A surface that mixes acidic and basic side chains with small hydrophobic patches poses an awkward problem: a binder has to replace the water around each polar group it covers while still fitting the nonpolar parts. The surface here belongs to the GST N-terminal domain of YncG, an uncharacterized GST-like protein from Escherichia coli, and the binder is an antibody Fv. All structures and outcomes below are computational predictions, not measurements.

Target: MIKVYGVPGWGSTISELMLTLADIPYQFVDVSGFDHEGASRELLKTLNPLCQVPTLALENDEIMTETAAIALMVLDRRPDLA

Starting Fv: VH: QVQLQQSRAELARPGASVKMSCKASGYTSTNSQMQWVKQRPGQALEWIGYILPIYDEVKNNQKFKDKATLTADKSSSTAYMQLSSLTSDDSAVYYCARGTPNKEYWGQGTTLTVSS VL: DIVLTQSPAILSVTPGDSVSLSCRASQSVSQFFHWYQQRSHESPRLLITYINQLASGIPSRFSGNGSGTDFTLNINSVETEDFGMYFCQQSNETPRTFGGGTKLEIK

Modelled complex:
Amino acid sequence: MIKVYGVPGWGSTISELMLTLADIPYQFVDVSGFDHEGASRELLKTLNPLCQVPTLALENDEIMTETAAIALMVLDRRPDLA
Amino acid sequence: QVQLQQSRAELARPGASVKMSCKASGYTSTNSQMQWVKQRPGQALEWIGYILPIYDEVKNNQKFKDKATLTADKSSSTAYMQLSSLTSDDSAVYYCARGTPNKEYWGQGTTLTVSS
Amino acid sequence: DIVLTQSPAILSVTPGDSVSLSCRASQSVSQFFHWYQQRSHESPRLLITYINQLASGIPSRFSGNGSGTDFTLNINSVETEDFGMYFCQQSNETPRTFGGGTKLEIK
Repeated sequence: MIKVYGVPGWGSTISELMLTLADIPYQFVDVSGFDHEGASRELLKTLNPLCQVPTLALENDEIMTETAAIALMVLDRRPDLA
Repeated sequence: QVQLQQSRAELARPGASVKMSCKASGYTSTNSQMQWVKQRPGQALEWIGYILPIYDEVKNNQKFKDKATLTADKSSSTAYMQLSSLTSDDSAVYYCARGTPNKEYWGQGTTLTVSS
Repeated sequence: DIVLTQSPAILSVTPGDSVSLSCRASQSVSQFFHWYQQRSHESPRLLITYINQLASGIPSRFSGNGSGTDFTLNINSVETEDFGMYFCQQSNETPRTFGGGTKLEIK
């Protein structure tokens, strides 16, 4: 299942909206507090060296961090939505 | 496919040191921590620490700071744990583990026996 | 250190029964709470991460819930392959800590 690492109500909302509209299941991982030392930042360091949100992990553990790349991935799965 | 192969069982005398290895095979696209866990026979798991090789970062359980030294060789995808000043309390199975967002991989364990 | 207290220590069941395992944390661990299975003579296996997210390849008869300090692992219709040890773990604070375990055994 796709995982979305983000802060509720932040920029991950756009990624979550695209996945929801495309009927692609995902799980949200709340990494609030990532901008300070702690468990959230430790987690993000293993995914994204820039420690930025949103970060997506695909089913094959491929990491995506940019909205444009995420949109292209969604359209690749659902070309009918173009 | 990721697999973690740990070094073979060790037999050591009190006061000695041993160095165990954990080799990852199967290339991943993520930079995962390699964590180490101790399990004495019939007991619960005890977290030793992790190494995150891309940043040369180590976090230790304070209990093990003078016992266990975590290192890694990025070029061979191998993590190491050295245990020093061995006592009978160090006799245990030691596991390495590495996570991805969708799965966690565990080595088969290395059994250390410290005999008087 | 955060102490995780599991109960019961031993749970004896017949295949087909549904069970719940409890884990209590000495302080809040946020969502950084996980469940592991360890069958006899095997390495630990991640079952559930972030309280309720099923790890890849884990059957849907396993589920997790809870918040704050109180967490539960549920197994609906226990199968023979499910017997063994179950450990909870927190990764909210260093050192990461495990519970003492619950042994799930055949009645």

Numbering runs sequentially along each chain and follows no antibody scheme. Binder residues carry VH or VL, and unlabelled residues are the target's. Each variant is built on and compared with the reference, the best design so far.

In the starting model, CDR-H2 meets the helix bearing Glu42 and Lys45, CDR-H3 gathers around Asp61, and VL lies against the strand from Gln27 to Asp30 and the neighboring helix.

## Variant 1: VH 30 and 33

VH T30A with VH Q33T leaves the score essentially unchanged, and the reference stays. Position 30 of CDR-H1 has no stable contact with either side chain. VH Gln33 packs against Thr46, which the shorter threonine only grazes, so that packing appears dispensable.

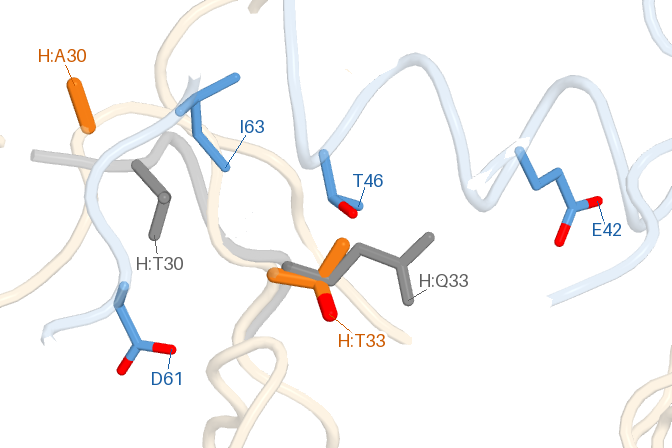
VH Q33T and T30A near Glu42, Thr46, Asp61 and Ile63, with old side chains gray, new ones orange and target residues blue. Throughout, dashed lines are the polar contacts of just the one model drawn; the description keeps to bonds found in a majority of the models.

## Variant 2: VH 33 and 102, VL 96

The calculation strongly disfavors VH Q33E, VH N102L and VL R96Y together. No reliable pose emerges, so only the old contacts can be read. VH Asn102 in CDR-H3 hydrogen-bonds to Asp61 and the Leu58 backbone, which a leucine side chain cannot do. That is a plausible cause, though adding an acid beside Thr46 and removing an arginine near Glu42 could also contribute.

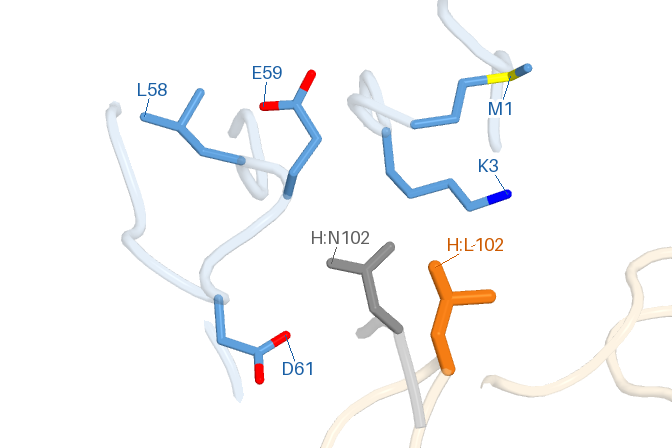
VH N102L with Met1, Lys3, Leu58, Glu59 and Asp61.

## Variant 3: VH 31 and 59, VL 32

Combining VH N31S, VH K59D and VL F32N is far inferior by the score, and the model cannot place the Fv with confidence. In the reference, VH Asn31 only brushes Thr46, but VH Lys59 forms a salt bridge with Glu42 and VL Phe32 covers Ala39 and Ser40. Charge reversal opposite a glutamate and loss of an aromatic face are both reasonable suspects.

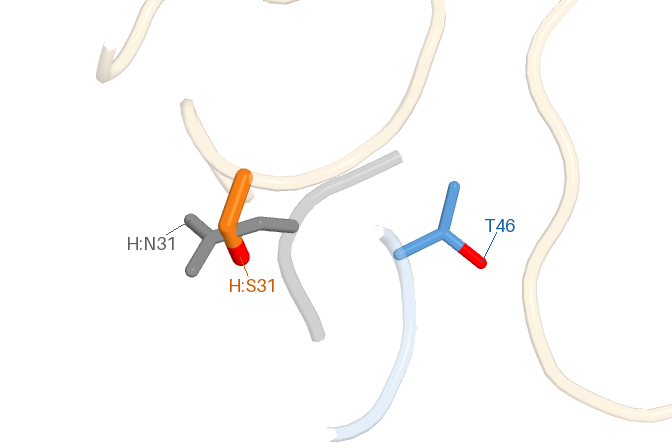
VH N31S beside Thr46, with the variant superposed on the reference pose.

## Variant 4: VL 32 and 92

VL F32R plus VL N92V is heavily disfavored by the calculation, again without a trustworthy pose. VL Asn92 has only glancing contact with Ala39, so suspicion falls more on VL Phe32. A flexible, charged arginine is probably a poor replacement for a ring resting on small helical residues.

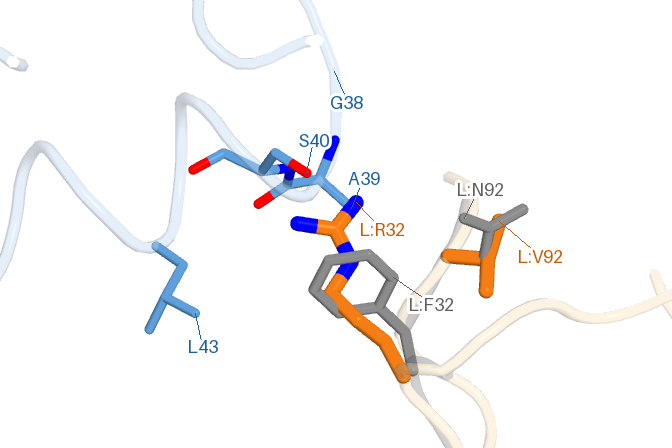
VL F32R and N92V near Gly38, Ala39, Ser40 and Leu43, superposed on the reference pose.

## Variant 5: VH 102 and VL 53

With VH N102H and VL Q53I, the design is inferior by the score. The histidine sits loosely near Asp61 without the asparagine's hydrogen bonds, and VH Thr100 loses its own bond to that carboxylate. In CDR-L2, isoleucine gives up the bonds VL Gln53 makes to Lys3 and the Phe28 backbone while hardly packing in return. New contacts elsewhere, including VH Leu52 on Lys45, evidently do not compensate.

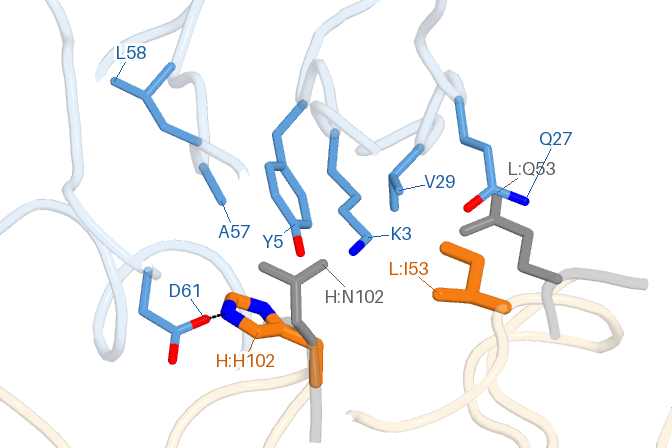
VH N102H and VL Q53I with Lys3, Tyr5, Gln27, Val29, Ala57, Leu58 and Asp61.

## Variant 6: VH 57 and VL 92

VH E57T paired with VL N92R scores as markedly inferior. VH Glu57 forms a salt bridge with Lys45, whereas the short, neutral threonine makes no lasting contact. VH Tyr55 also loses its bond to the Lys45 backbone. The VL arginine only skims Ala39, like the asparagine before it, making the broken ion pair the likelier explanation.

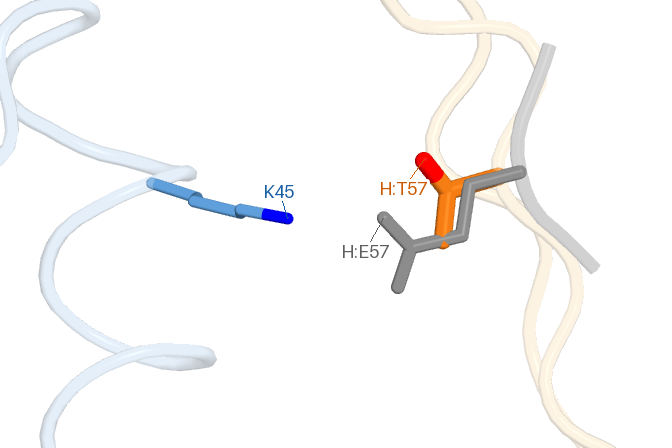
VH E57T with Lys45.

## Variant 7: VH 101, VL 54 and 92

The set of VH P101L, VL L54Y and VL N92D is disfavored by a wide margin, and its pose is too uncertain to interpret. Both VL positions are peripheral in the reference, while VH Pro101 nestles against Leu47, Ala57 and Asp61. Proline restrains the backbone as well as filling space, so leucine may disturb both the fit and the shape of CDR-H3.

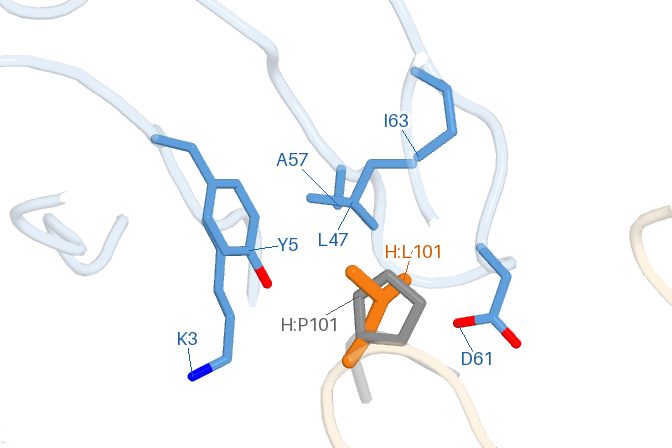
VH P101L among Lys3, Tyr5, Leu47, Ala57, Asp61 and Ile63.

## Variant 8: VH 29 and VL 50

The calculation is indifferent to VH S29D with VL Y50F, so neither is kept. The VH position stays out of steady contact. VL Phe50 packs on Val29 and Leu43 just as the tyrosine does, suggesting that this hydrophobic patch needs the ring but not its hydroxyl.

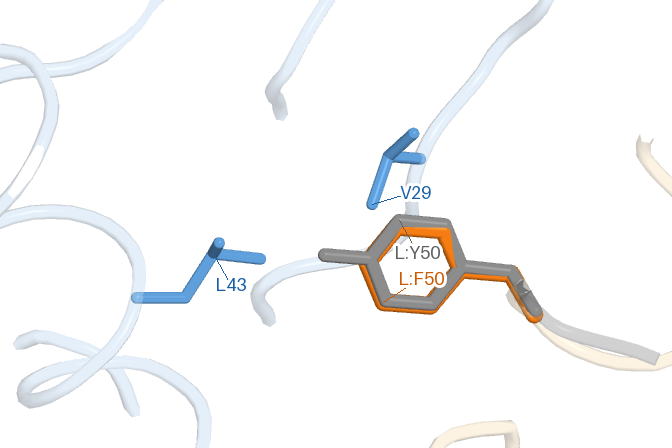
VL Y50F with Val29 and Leu43.

## Variant 9: VL 53 and 92

VL Q53M together with VL N92Y is superior by the score and becomes the reference. Methionine trades the glutamine's hydrogen bonds for packing across Lys3, Gln27 and Val29. Its flexible, unbranched chain may follow this strand surface better than isoleucine does. Lys3 now bonds to VH Asn102 and the VH Pro101 backbone, and VH Asn31 reaches the Leu47 backbone, although VH Tyr55 loses its bond to Lys45. VL Tyr92 merely grazes Ala39, but its contribution cannot be separated.

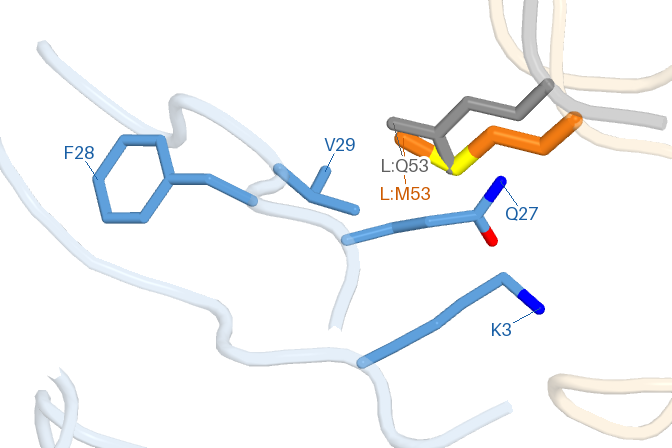
VL Q53M with Lys3, Gln27, Phe28 and Val29.

## Variant 10: VL 91 and 92

VL S91L and VL Y92V in CDR-L3 give a design the calculation disfavors. Both positions have only slight contact with Ala39, before and after. The bond from VH Asn31 to the Leu47 backbone disappears, but the local contacts do not explain the result.

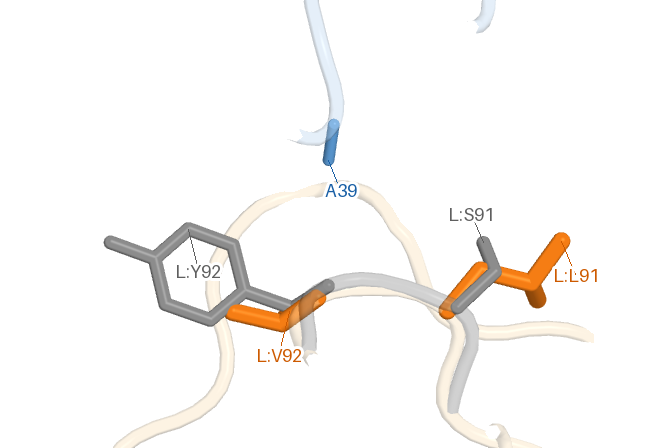
VL S91L and Y92V beside Ala39.

## Variant 11: VH 59 and 102

By the score, VH K59L with VH N102T is greatly inferior. In this reference, VH Lys59 pairs with Glu37 and Glu42, and VH Asn102 links Lys3, Asp61 and the backbone of Leu58 and Glu59. Leucine and threonine preserve none of those bonds, and VH Thr100 lets go of Asp61. A new salt bridge from VH Lys103 to Asp61 does not rescue the design. Asparagine's amide, both donor and acceptor, seems particularly suited to this mixed site.

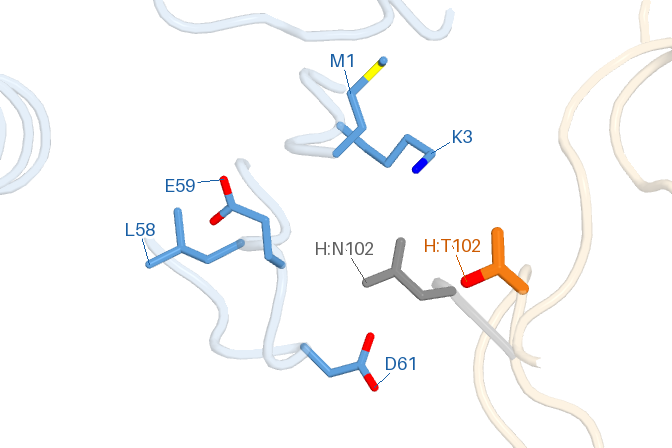
VH N102T with Met1, Lys3, Leu58, Glu59 and Asp61.

## Variant 12: VL 50 and 52

Introducing VL Y50T and VL N52V makes the design inferior by the score. Threonine does not reach Leu43, where the tyrosine packs, and valine loses a faint contact with Gln27. Across the interface, VH Asn31 and VH Asn102 lose their bonds to Leu47 and Lys3, respectively. Since phenylalanine is tolerated at VL 50, the missing ring is the more likely cost.

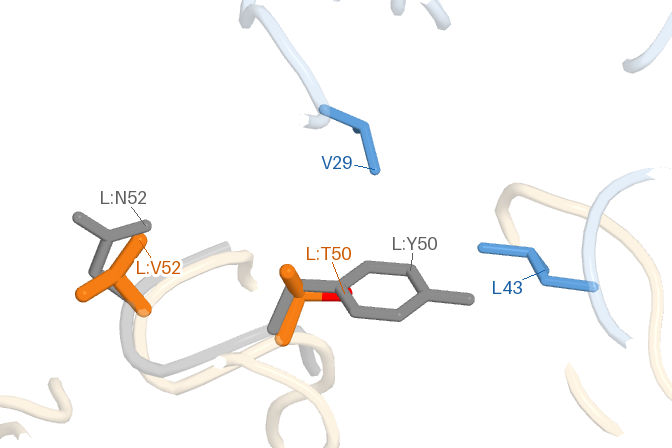
VL Y50T and N52V with Val29 and Leu43.

## Variant 13: VH 52 and 54, VL 31

The calculation favors VH L52M, VH I54Y and VL Q31N together, and all pass into the reference. VH Met52 packs on Lys45 and Thr46, where leucine only brushes Lys45, and VH Tyr54 reaches Pro49, which isoleucine does not. VH Tyr55 regains its bond to the Lys45 backbone, and VH Asn31 switches there from Leu47. VL Asn31 keeps the bond to the Asp30 backbone with less packing. Fuller coverage of the helix end by CDR-H2 is a plausible source of the gain.

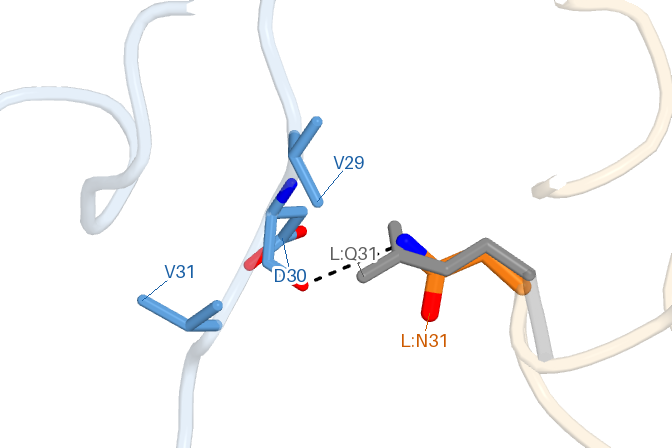
VL Q31N with Val29, Asp30 and Val31.

## Variant 14: VH 31 and 54

VH N31L with VH Y54V scores about level with the reference and is set aside. Leucine exchanges the asparagine's bond to the Lys45 backbone for broader packing along Thr46, Leu47 and Asn48, while valine loses Pro49. A gain and a loss may cancel, or both may be small.

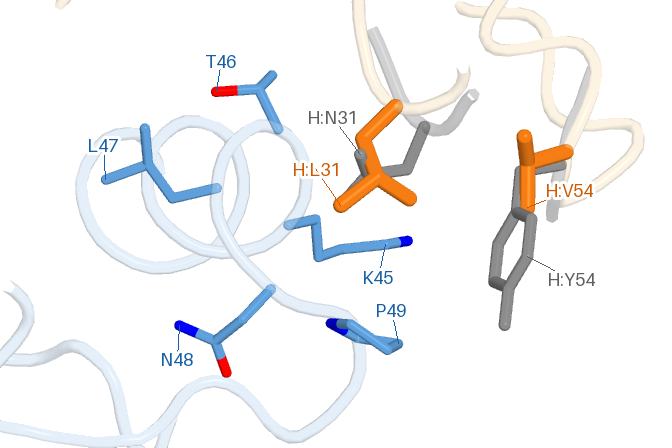
VH N31L and Y54V along Lys45, Thr46, Leu47, Asn48 and Pro49.

## Variant 15: VH 31 and VL 50

VH N31Y plus VL Y50W is neither favored nor disfavored, leaving the reference in place. VH Tyr31 spreads over Thr46, Asn48 and Pro49, but VH Tyr54 loses Pro49, so the rings may compete for one surface. VL Trp50 retains Val29 and Leu43, again consistent with a general preference for an aromatic there.

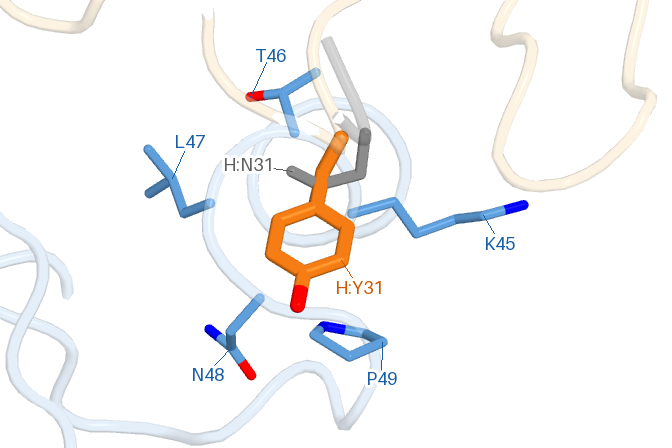
VH N31Y along Lys45, Thr46, Leu47, Asn48 and Pro49.

## Variant 16: VH 33 and VL 94

The pairing of VH Q33P and VL T94Y is disfavored by the calculation. Both new residues pack more closely, proline on Thr46 and tyrosine on Glu42. However, Glu42 loses the salt bridges it makes in this reference with VH Lys59 and VL Arg96, and ends up near the like-charged VH Glu57. VH Tyr50 switches from packing on it to hydrogen bonding. The added packing apparently does not pay for a poorer electrostatic environment.

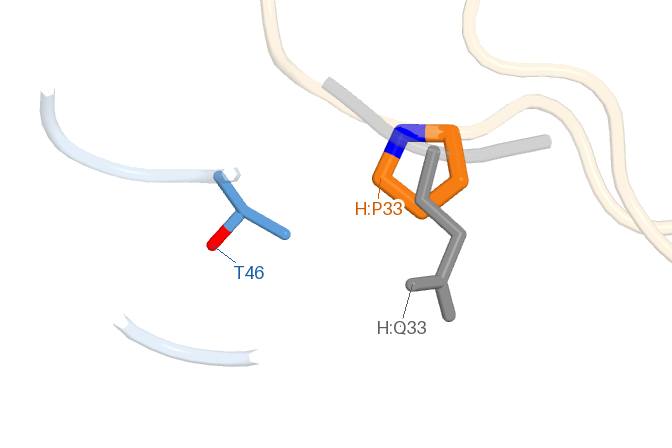
VH Q33P beside Thr46.

## Variant 17: VH 50 and 59, VL 53

VH Y50F, VH K59Y and VL M53E together are much inferior by the score. VH Phe50 still packs on Glu42, but VH Tyr59 cannot replace the lysine's salt bridge. VL Glu53 gains an ion pair with Lys3, while its packing on Val29 and the bond from VH Asn102 to Lys3 both vanish. Either loss around Glu42 or Lys3 could be responsible, and the new salt bridge does not offset them.

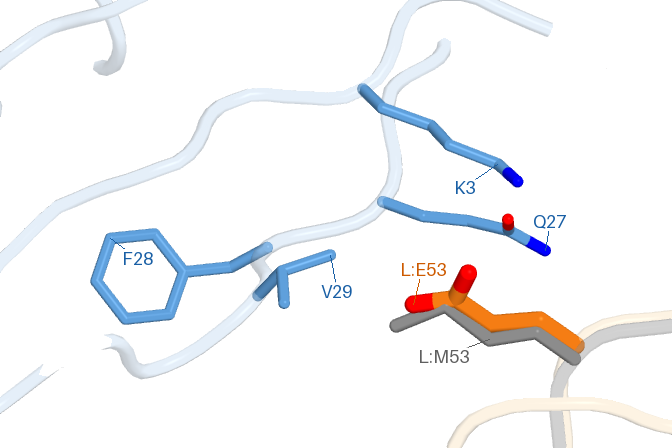
VL M53E with Lys3, Gln27, Phe28 and Val29.

## Variant 18: VH 31 and VL 30

VH N31L with VL S30R is favored by the calculation and replaces the reference. Leucine gives up the Lys45 backbone bond and packs from Thr46 through Pro49, this time with VH Tyr54 still on Pro49. Where VL Ser30 has no stable contact, arginine forms a salt bridge with Asp30 and bonds to the backbone of Asp30 and Ser32. Its reach and multiple donors suit that acidic edge, although neither substitution is tested alone.

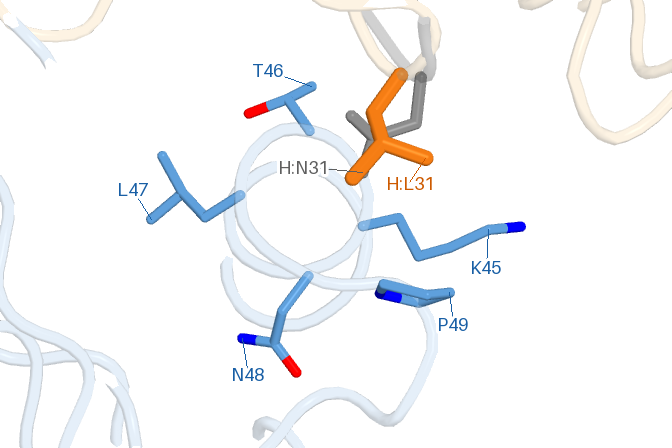
VH N31L along Lys45, Thr46, Leu47, Asn48 and Pro49.

## The resulting design

Variant 18 is the best overall, far superior to the start by the score and with a confidently predicted interface. It carries VH N31L, L52M and I54Y, and VL S30R, Q31N, Q53M and N92Y.

Final Fv: VH: QVQLQQSRAELARPGASVKMSCKASGYTSTLSQMQWVKQRPGQALEWIGYIMPYYDEVKNNQKFKDKATLTADKSSSTAYMQLSSLTSDDSAVYYCARGTPNKEYWGQGTTLTVSS VL: DIVLTQSPAILSVTPGDSVSLSCRASQSVRNFFHWYQQRSHESPRLLITYINMLASGIPSRFSGNGSGTDFTLNINSVETEDFGMYFCQQSYETPRTFGGGTKLEIK

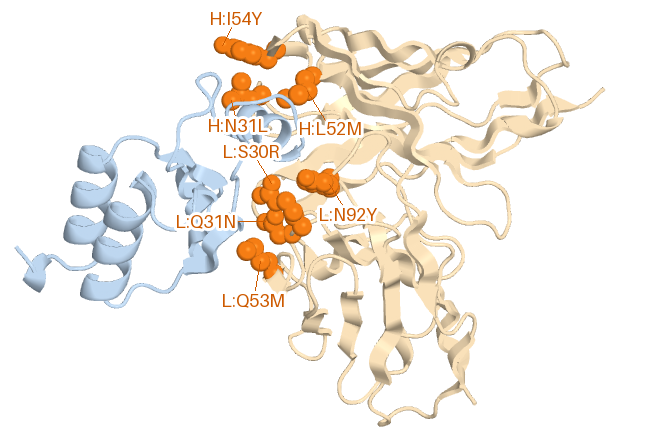
The final complex, with the target pale blue, the binder pale orange and side chains that differ from the start as orange spheres.

## What this target wants

The predictions favor a conserved polar core, though these preferences are inferred from substitutions made in groups. In CDR-H3, VH Thr100 bonds to Asp61, VH Pro101 fits against Leu47 and Ala57, and the VH Asn102 amide joins Lys3, Asp61 and the nearby backbone. On the helix, the models favor complementary charges: VH Lys59 and VL Arg96 for Glu42, and VH Glu57 for Lys45, with VH Tyr50 and VH Tyr55 packing alongside.

Around that core, they favor aromatics at VL 32 over Ala39 and Ser40 and at VL 50 over Val29 and Leu43, and a flexible hydrophobe at VL 53. VH Leu31, VH Met52 and VH Tyr54 extend coverage from Lys45 to Pro49, while VL Arg30 and VL Asn31 supply polar partners for Asp30.

The changes to avoid, on these predictions, are replacing VH Pro101 or VH Asn102, removing or reversing the helix-facing charges, stripping away the VL rings at 32 and 50, and adding bulk that separates Glu42 from its partners. A new contact appears to be worth little if it comes at the expense of this network.